Q: A tyrosine on a loop of the target, a DUF952 domain-containing protein, meets three helices of a 93-residue minibinder.

The target sequence is: MIYSIISQSVWEQVSKESVYAPDSLETDGFIHCSTKEQIPWVAAQYYAGRTDLLLLGIDEKALKPELVYEDLYELNELFPHIYGELNLDAVKKVIPFPPNEEGVLVFPE

The starting binder is: SEENLTPKQREVLEGLRVIYEDVLAEVRENGEIAAELERRWEEVVEEAGRYPSAEELLKAFLRAMNEALGPDEAFVLLRPNSLFAAIRRFIRQ

What surrounds that tyrosine?

A: It is the target's Tyr73, flanked by Leu72 and Glu74. The site also includes a helical stretch bearing Trp41, Gln45 and Tyr46, and a patch running from Thr27 to His32. All structures and outcomes here are model predictions, untested by experiment. Each variant is compared with the reference, the best binder so far.

Q: Do the binder edits proline 71 to methionine, arginine 79 to threonine and phenylalanine 84 to isoleucine strengthen or weaken the complex?

A: They are predicted to weaken it greatly. In the reference, binder Arg79 hydrogen-bonds to target His32, and both it and binder Phe84 rest against target Tyr73, while binder Pro71 is peripheral. Smaller side chains at 79 and 84 may give up that fit, but the variant cannot be placed reliably.

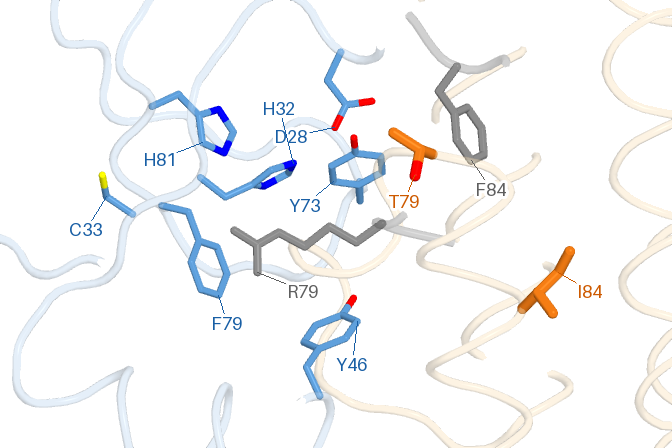
Arginine 79 to threonine and phenylalanine 84 to isoleucine are laid onto the reference pose, with old side chains gray, new ones orange, and target residues including His32 and Tyr73 blue. Throughout, dashed lines are the polar contacts of just the one model drawn; the text counts only contacts that most of the models share.

Q: Explain what serine 82 to tyrosine does to binding.

A: It impairs predicted binding. Binder Ser82, in helix 5, sits against target Thr27. No dependable pose emerges with tyrosine, perhaps because there is too little room for a ring.

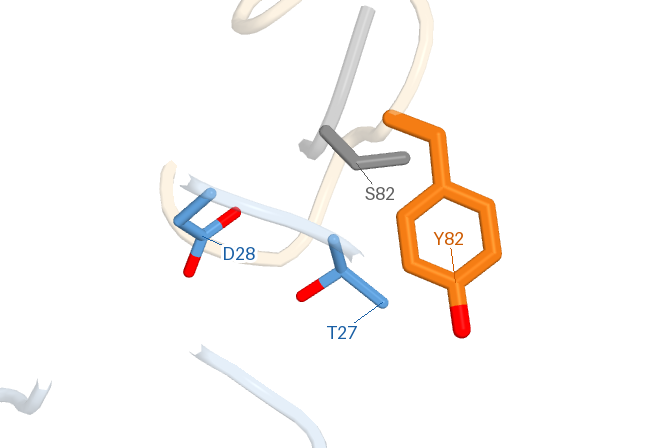
Serine 82 to tyrosine is shown beside target Thr27 and Asp28.

Q: True or false: leucine 62 to arginine, asparagine 81 to histidine and phenylalanine 90 to tyrosine would together favor binding.

A: False; they are expected to disfavor it, and the pose becomes uncertain. Of the three binder residues, only Leu62 in helix 3 has steady contacts, with target Tyr73 and Glu74. A long, charged replacement may fit poorly there, though its effect is not isolated.

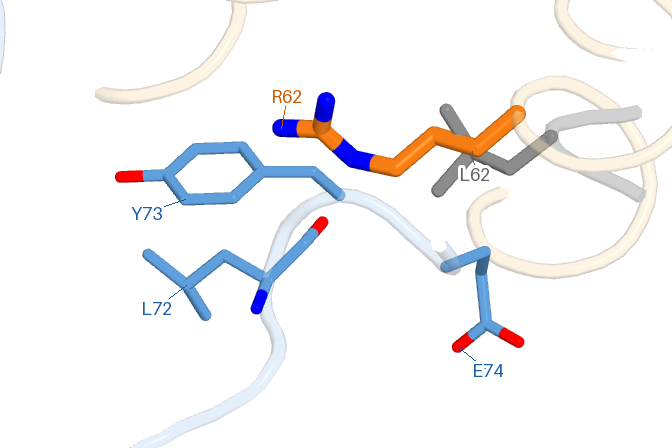
Leucine 62 to arginine is shown with target Leu72, Tyr73 and Glu74.

Q: Does phenylalanine 75 to asparagine make this a weaker binder?

A: Yes, far weaker in the model. Binder Phe75, in helix 4, nestles among target Trp41, Val42, Gln45, Tyr46, Leu75 and Phe79. A small polar amide probably cannot fill this largely hydrophobic pocket, and no clear binding mode remains.

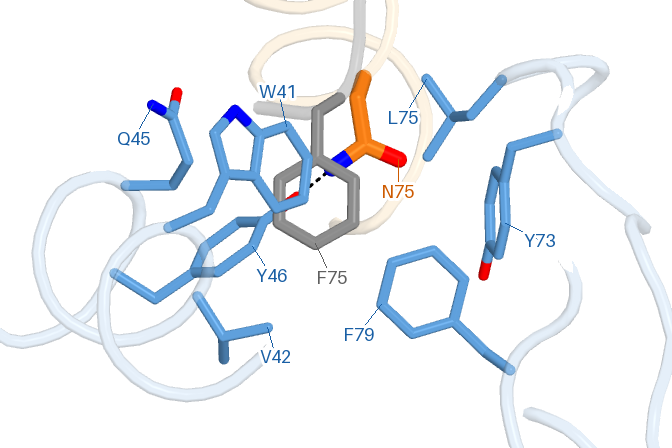
Phenylalanine 75 to asparagine is shown among target Trp41, Val42, Gln45 and Tyr46.

Q: Does alanine 74 to leucine strengthen or weaken the complex?

A: It weakens the modelled complex. Binder Ala74, in helix 4, only grazes target Leu75. Leucine might crowd that spot, but without a trustworthy pose the contacts do not settle the cause.

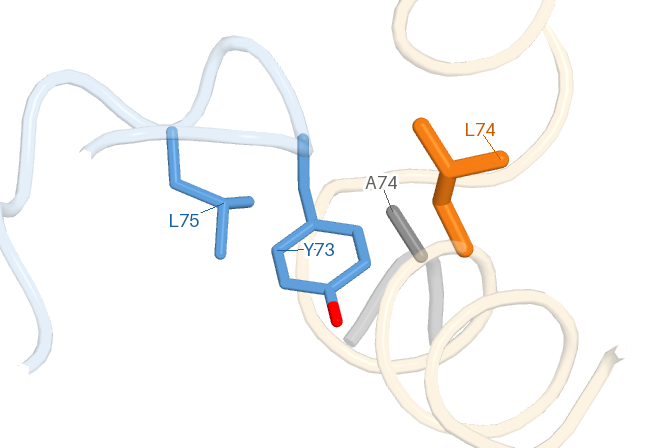
Alanine 74 to leucine is shown near target Tyr73 and Leu75.

Q: Explain what arginine 63 to lysine, asparagine 66 to lysine and proline 80 to tyrosine do.

A: They severely impair predicted binding. Binder Arg63 forms a salt bridge with target Glu74, binder Asn66 hydrogen-bonds to the target backbone at Tyr73 and Glu74, and binder Pro80 touches target Tyr46. Lysines may miss the geometry of those polar contacts, but the new arrangement is unresolved and any of the edits could contribute.

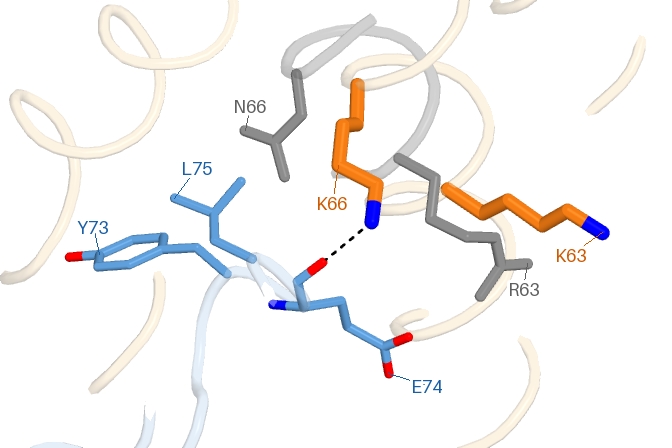
Asparagine 66 to lysine and arginine 63 to lysine are shown beside target Tyr73 and Glu74.

Q: True or false: glutamate 47 to arginine, phenylalanine 75 to arginine and arginine 88 to tyrosine would favor binding.

A: False; the prediction strongly disfavors them and offers no convincing pose. Binder Glu47 has no steady target contact, whereas binder Arg88 hydrogen-bonds to the backbone of target Leu72. Losing that bond could hurt, as could putting a charge in the pocket around binder Phe75.

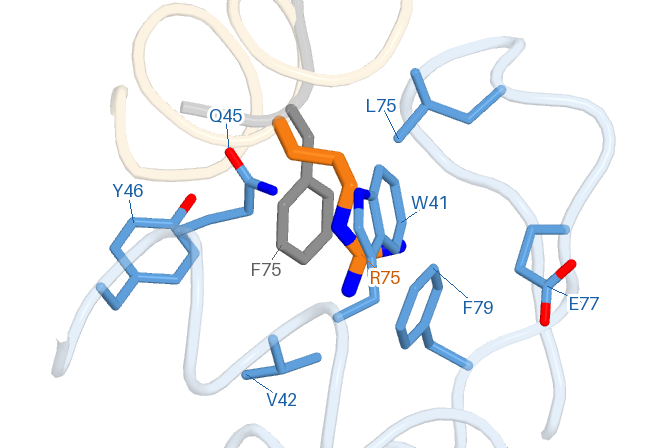
Phenylalanine 75 to arginine is laid onto the reference pose near target Trp41, Gln45 and Tyr46.

Q: Do proline 71 to tyrosine, phenylalanine 75 to leucine and proline 80 to tyrosine make this a weaker binder?

A: Yes, it is predicted to be weaker. Leucine keeps binder position 75 hydrophobic but lacks the broad ring, while the tyrosines add bulk near target Trp41 and Tyr46. Either might disturb the fit; the new contacts are uncertain.

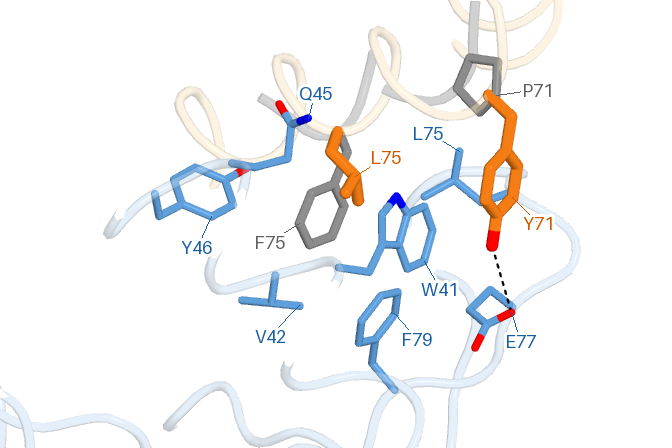
Phenylalanine 75 to leucine and proline 71 to tyrosine are shown with target Trp41, Tyr46 and Leu75.

Q: Does phenylalanine 75 to glutamate strengthen or weaken the complex?

A: It sharply weakens the computed complex, leaving no reliable pose. The ring's packing is gone, and burying a carboxylate near target Trp41 and Val42 is probably costly.

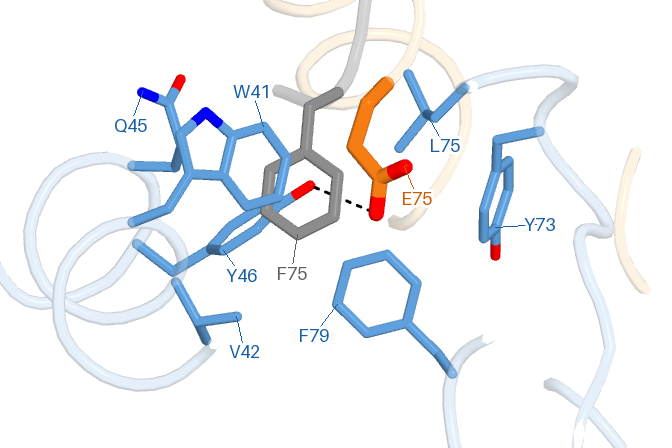
Phenylalanine 75 to glutamate is shown among target Trp41, Val42 and Tyr46.

Q: Explain what arginine 79 to tryptophan does.

A: It greatly impairs modelled binding. Binder Arg79 reaches from helix 4 to target His32 and Tyr73. A rigid indole may be unable to follow that flexible path or reproduce its hydrogen bonding, though the variant's placement is unclear.

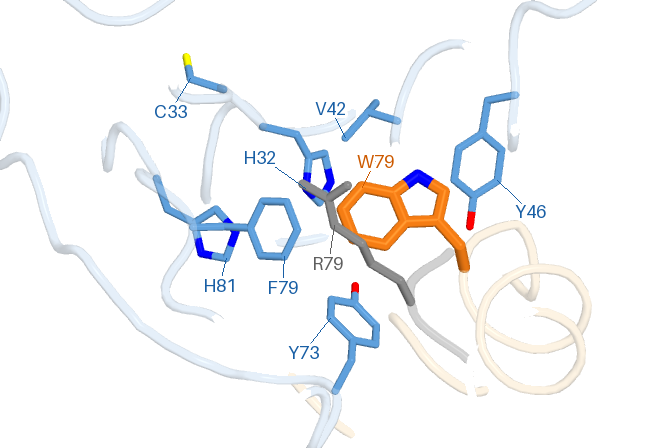
Arginine 79 to tryptophan is shown with target His32, Tyr46 and Tyr73.

Q: True or false: leucine 62 to valine would favor binding.

A: True, by prediction, and this variant becomes the reference. Like leucine, binder Val62 lies against target Tyr73 and Glu74. Binder Phe75 trades target Val42 and Phe79 for Tyr73, and binder Asp72 gains packing against target Trp41. Binder Arg79 reaches target Tyr46 but loses its backbone hydrogen bond to Tyr73. The shorter side chain may let the helices settle differently.

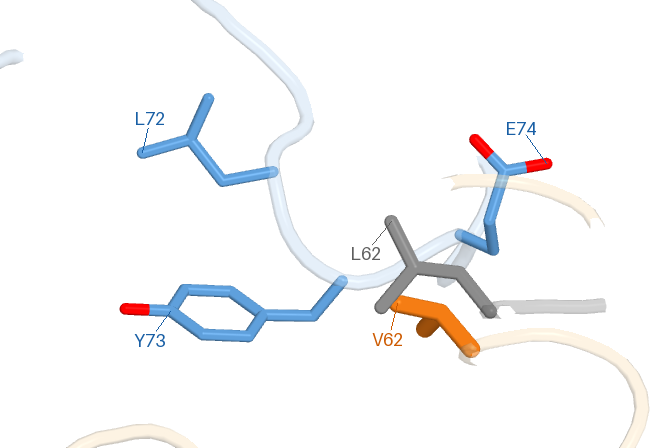
Leucine 62 to valine is shown with target Leu72, Tyr73 and Glu74.

Q: Does arginine 92 to tyrosine make this a weaker binder?

A: Yes, weaker in the prediction. In the new reference, binder Arg92 in helix 5 makes a salt bridge with target Glu70 and a hydrogen bond to target Tyr83. The uncharged tyrosine holds no steady contact, which probably explains the loss.

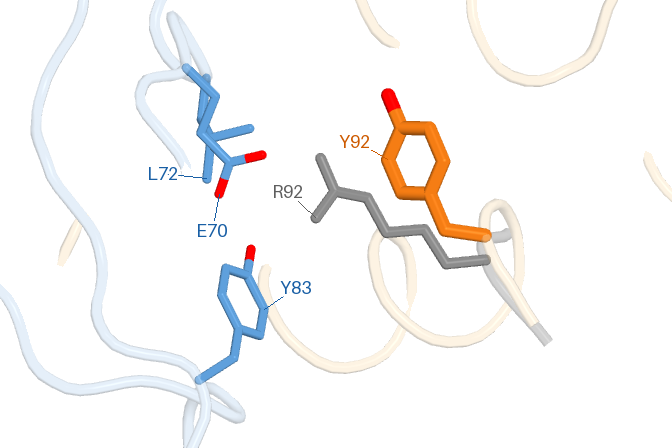
Arginine 92 to tyrosine is shown near target Glu70 and Tyr83.

Q: Do proline 71 to alanine, aspartate 72 to glycine and alanine 85 to tyrosine strengthen or weaken the complex?

A: They greatly strengthen the predicted complex, and all three enter the reference. Where binder Ala85 meets only target Asp28, Tyr85 also reaches target Phe30 and Leu72 and hydrogen-bonds to Tyr73. Binder position 71 stays peripheral, and Gly72 gives up aspartate's hydrogen bond to target Trp41. Binder Arg88 takes over the salt bridge to target Glu70 as binder Arg92 loses its polar contacts. The new ring and hydroxyl plausibly help, but no variant separates these edits.

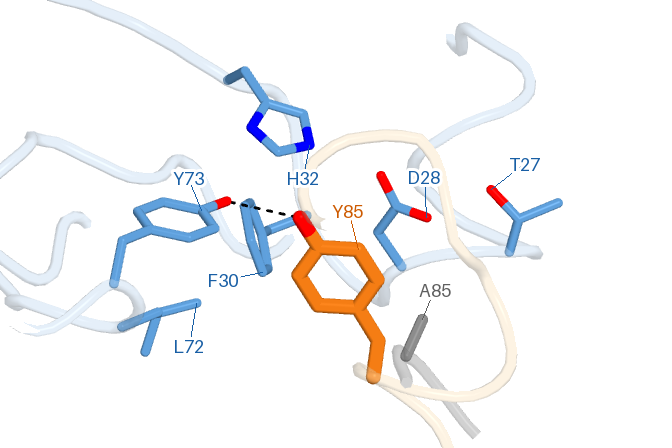
Alanine 85 to tyrosine is shown with target Asp28, Phe30, Leu72 and Tyr73.

Q: Explain what proline 80 to asparagine does.

A: It enhances predicted binding and is carried forward. Binder Asn80 keeps the packing against target Tyr46 and adds a hydrogen bond that proline's side chain cannot make. Binder Val76 now touches that tyrosine too, and both gains may contribute.

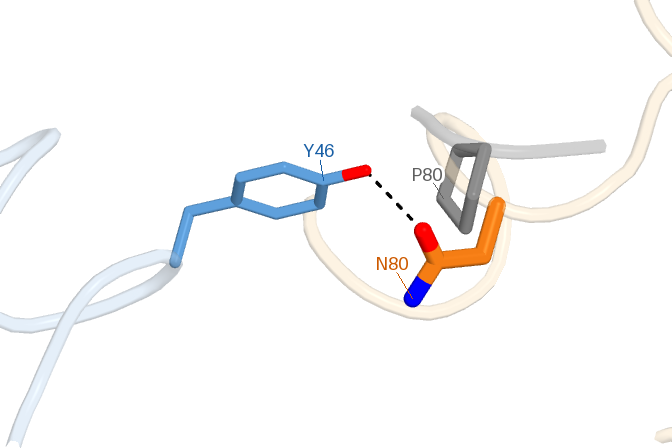
Proline 80 to asparagine is shown beside target Tyr46.

Q: True or false: valine 62 to lysine, valine 76 to asparagine and arginine 79 to leucine would favor binding.

A: False; they are expected to disfavor it strongly. Binder Lys62 keeps valine's contacts and adds a hydrogen bond to the backbone of target Leu72. However, binder Asn76 only brushes target Gln45 and Tyr46, where valine packs, and binder Leu79 lacks the hydrogen bond arginine now makes to target Tyr47. Those losses may outweigh the gain.

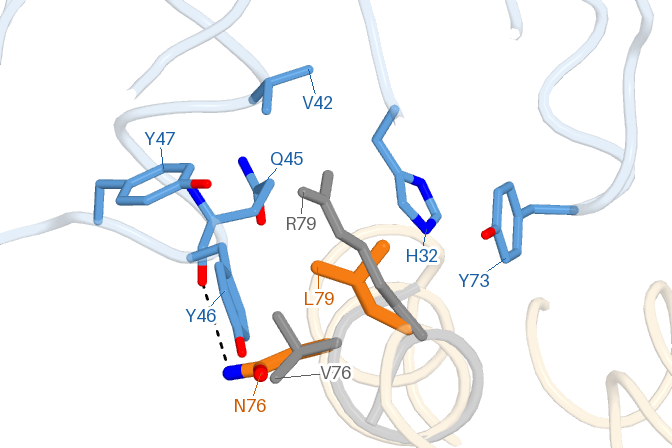
Arginine 79 to leucine and valine 76 to asparagine are shown with target His32, Gln45, Tyr46 and Tyr47.

Q: Do alanine 71 to proline, phenylalanine 75 to alanine and tyrosine 85 to arginine make this a weaker binder?

A: Yes, much weaker as modelled. Binder Ala75 keeps target Tyr73 but loses Trp41, Val42 and Gln45, and binder Pro71 has no steady contact. Binder Arg85 forms a salt bridge with target Asp28 but gives up Phe30 and Tyr73. Hydrogen bonds to target Tyr46 and Tyr47 also vanish. The charge pair apparently cannot make up for the missing rings.

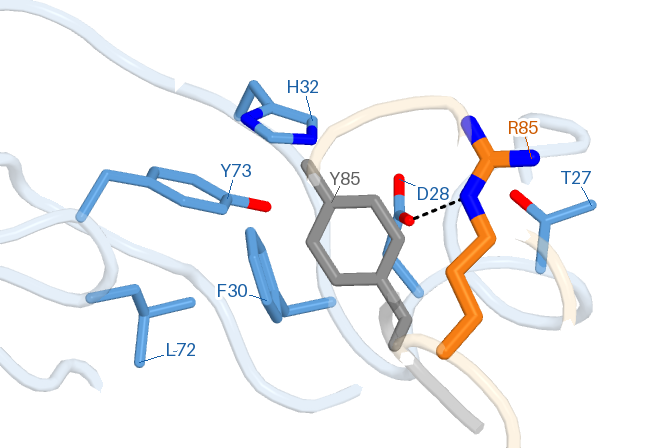
Tyrosine 85 to arginine is shown near target Thr27, Asp28, Phe30 and Tyr73.

Q: Does phenylalanine 75 to arginine, on its own, strengthen or weaken the complex?

A: It is predicted to weaken it greatly. The ring's contacts with target Trp41, Val42, Gln45 and Tyr73 give way to an undefined pose, again suggesting that this pocket prefers a large nonpolar group.

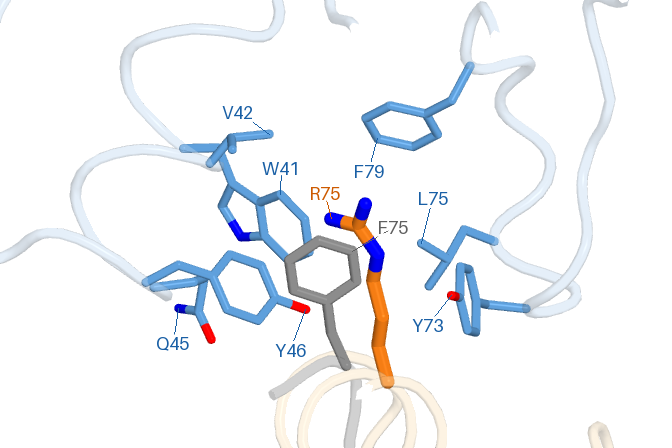
Phenylalanine 75 to arginine is shown among target Trp41, Val42, Gln45 and Tyr73.

Q: Explain what glutamate 3 to alanine, leucine 77 to arginine and asparagine 80 to histidine do.

A: They impair computed binding. Binder positions 3 and 77 have no steady target contact before or after, and binder His80 retains the packing and hydrogen bond with target Tyr46. Binder Arg79 loses its bond to target Tyr47, but the contacts do not reveal which edit is responsible.

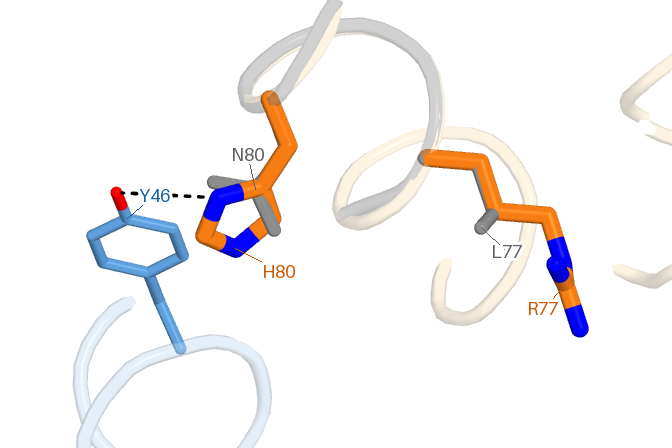
Asparagine 80 to histidine and leucine 77 to arginine are shown with target Tyr46.

Q: Which design is best overall?

A: The one combining leucine 62 to valine, proline 71 to alanine, aspartate 72 to glycine, proline 80 to asparagine and alanine 85 to tyrosine. It has a confidently modelled interface and is predicted to bind far better than the start.

Its sequence is: SEENLTPKQREVLEGLRVIYEDVLAEVRENGEIAAELERRWEEVVEEAGRYPSAEELLKAFVRAMNEALGAGEAFVLLRNNSLFYAIRRFIRQ

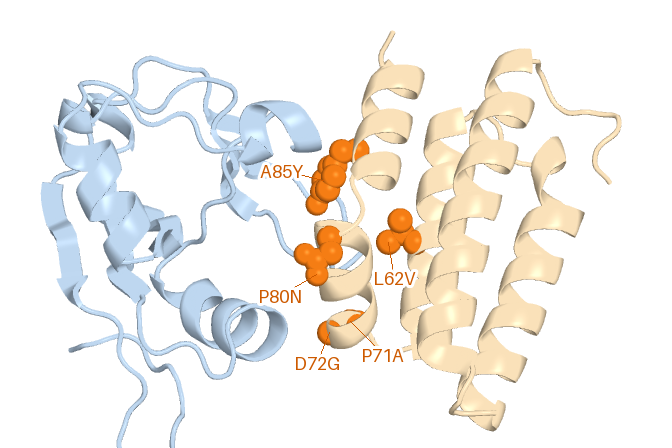
The whole final complex is shown with the target pale blue, the binder pale orange and side chains that differ from the start as orange spheres.

Q: What does this target want from a binder?

A: In helix 4, the predictions favor phenylalanine at 75 for the pocket by target Trp41, arginine at 79 reaching target His32 and Tyr47, and asparagine at 80 bonding to target Tyr46, with binder Val76 packed alongside. In helix 3, they favor a compact valine at 62, with binder Arg63 and Asn66 holding the target's Tyr73 and Glu74 loop. In helix 5, they favor tyrosine at 85 against target Asp28, Phe30 and Tyr73, although that gain comes together with small residues at binder positions 71 and 72.

Single edits argue most strongly against polar or charged residues at binder position 75 and tryptophan at 79. They also count against added bulk at 74 or 82, and against tyrosine at 92 when the arginine there pairs with target Glu70.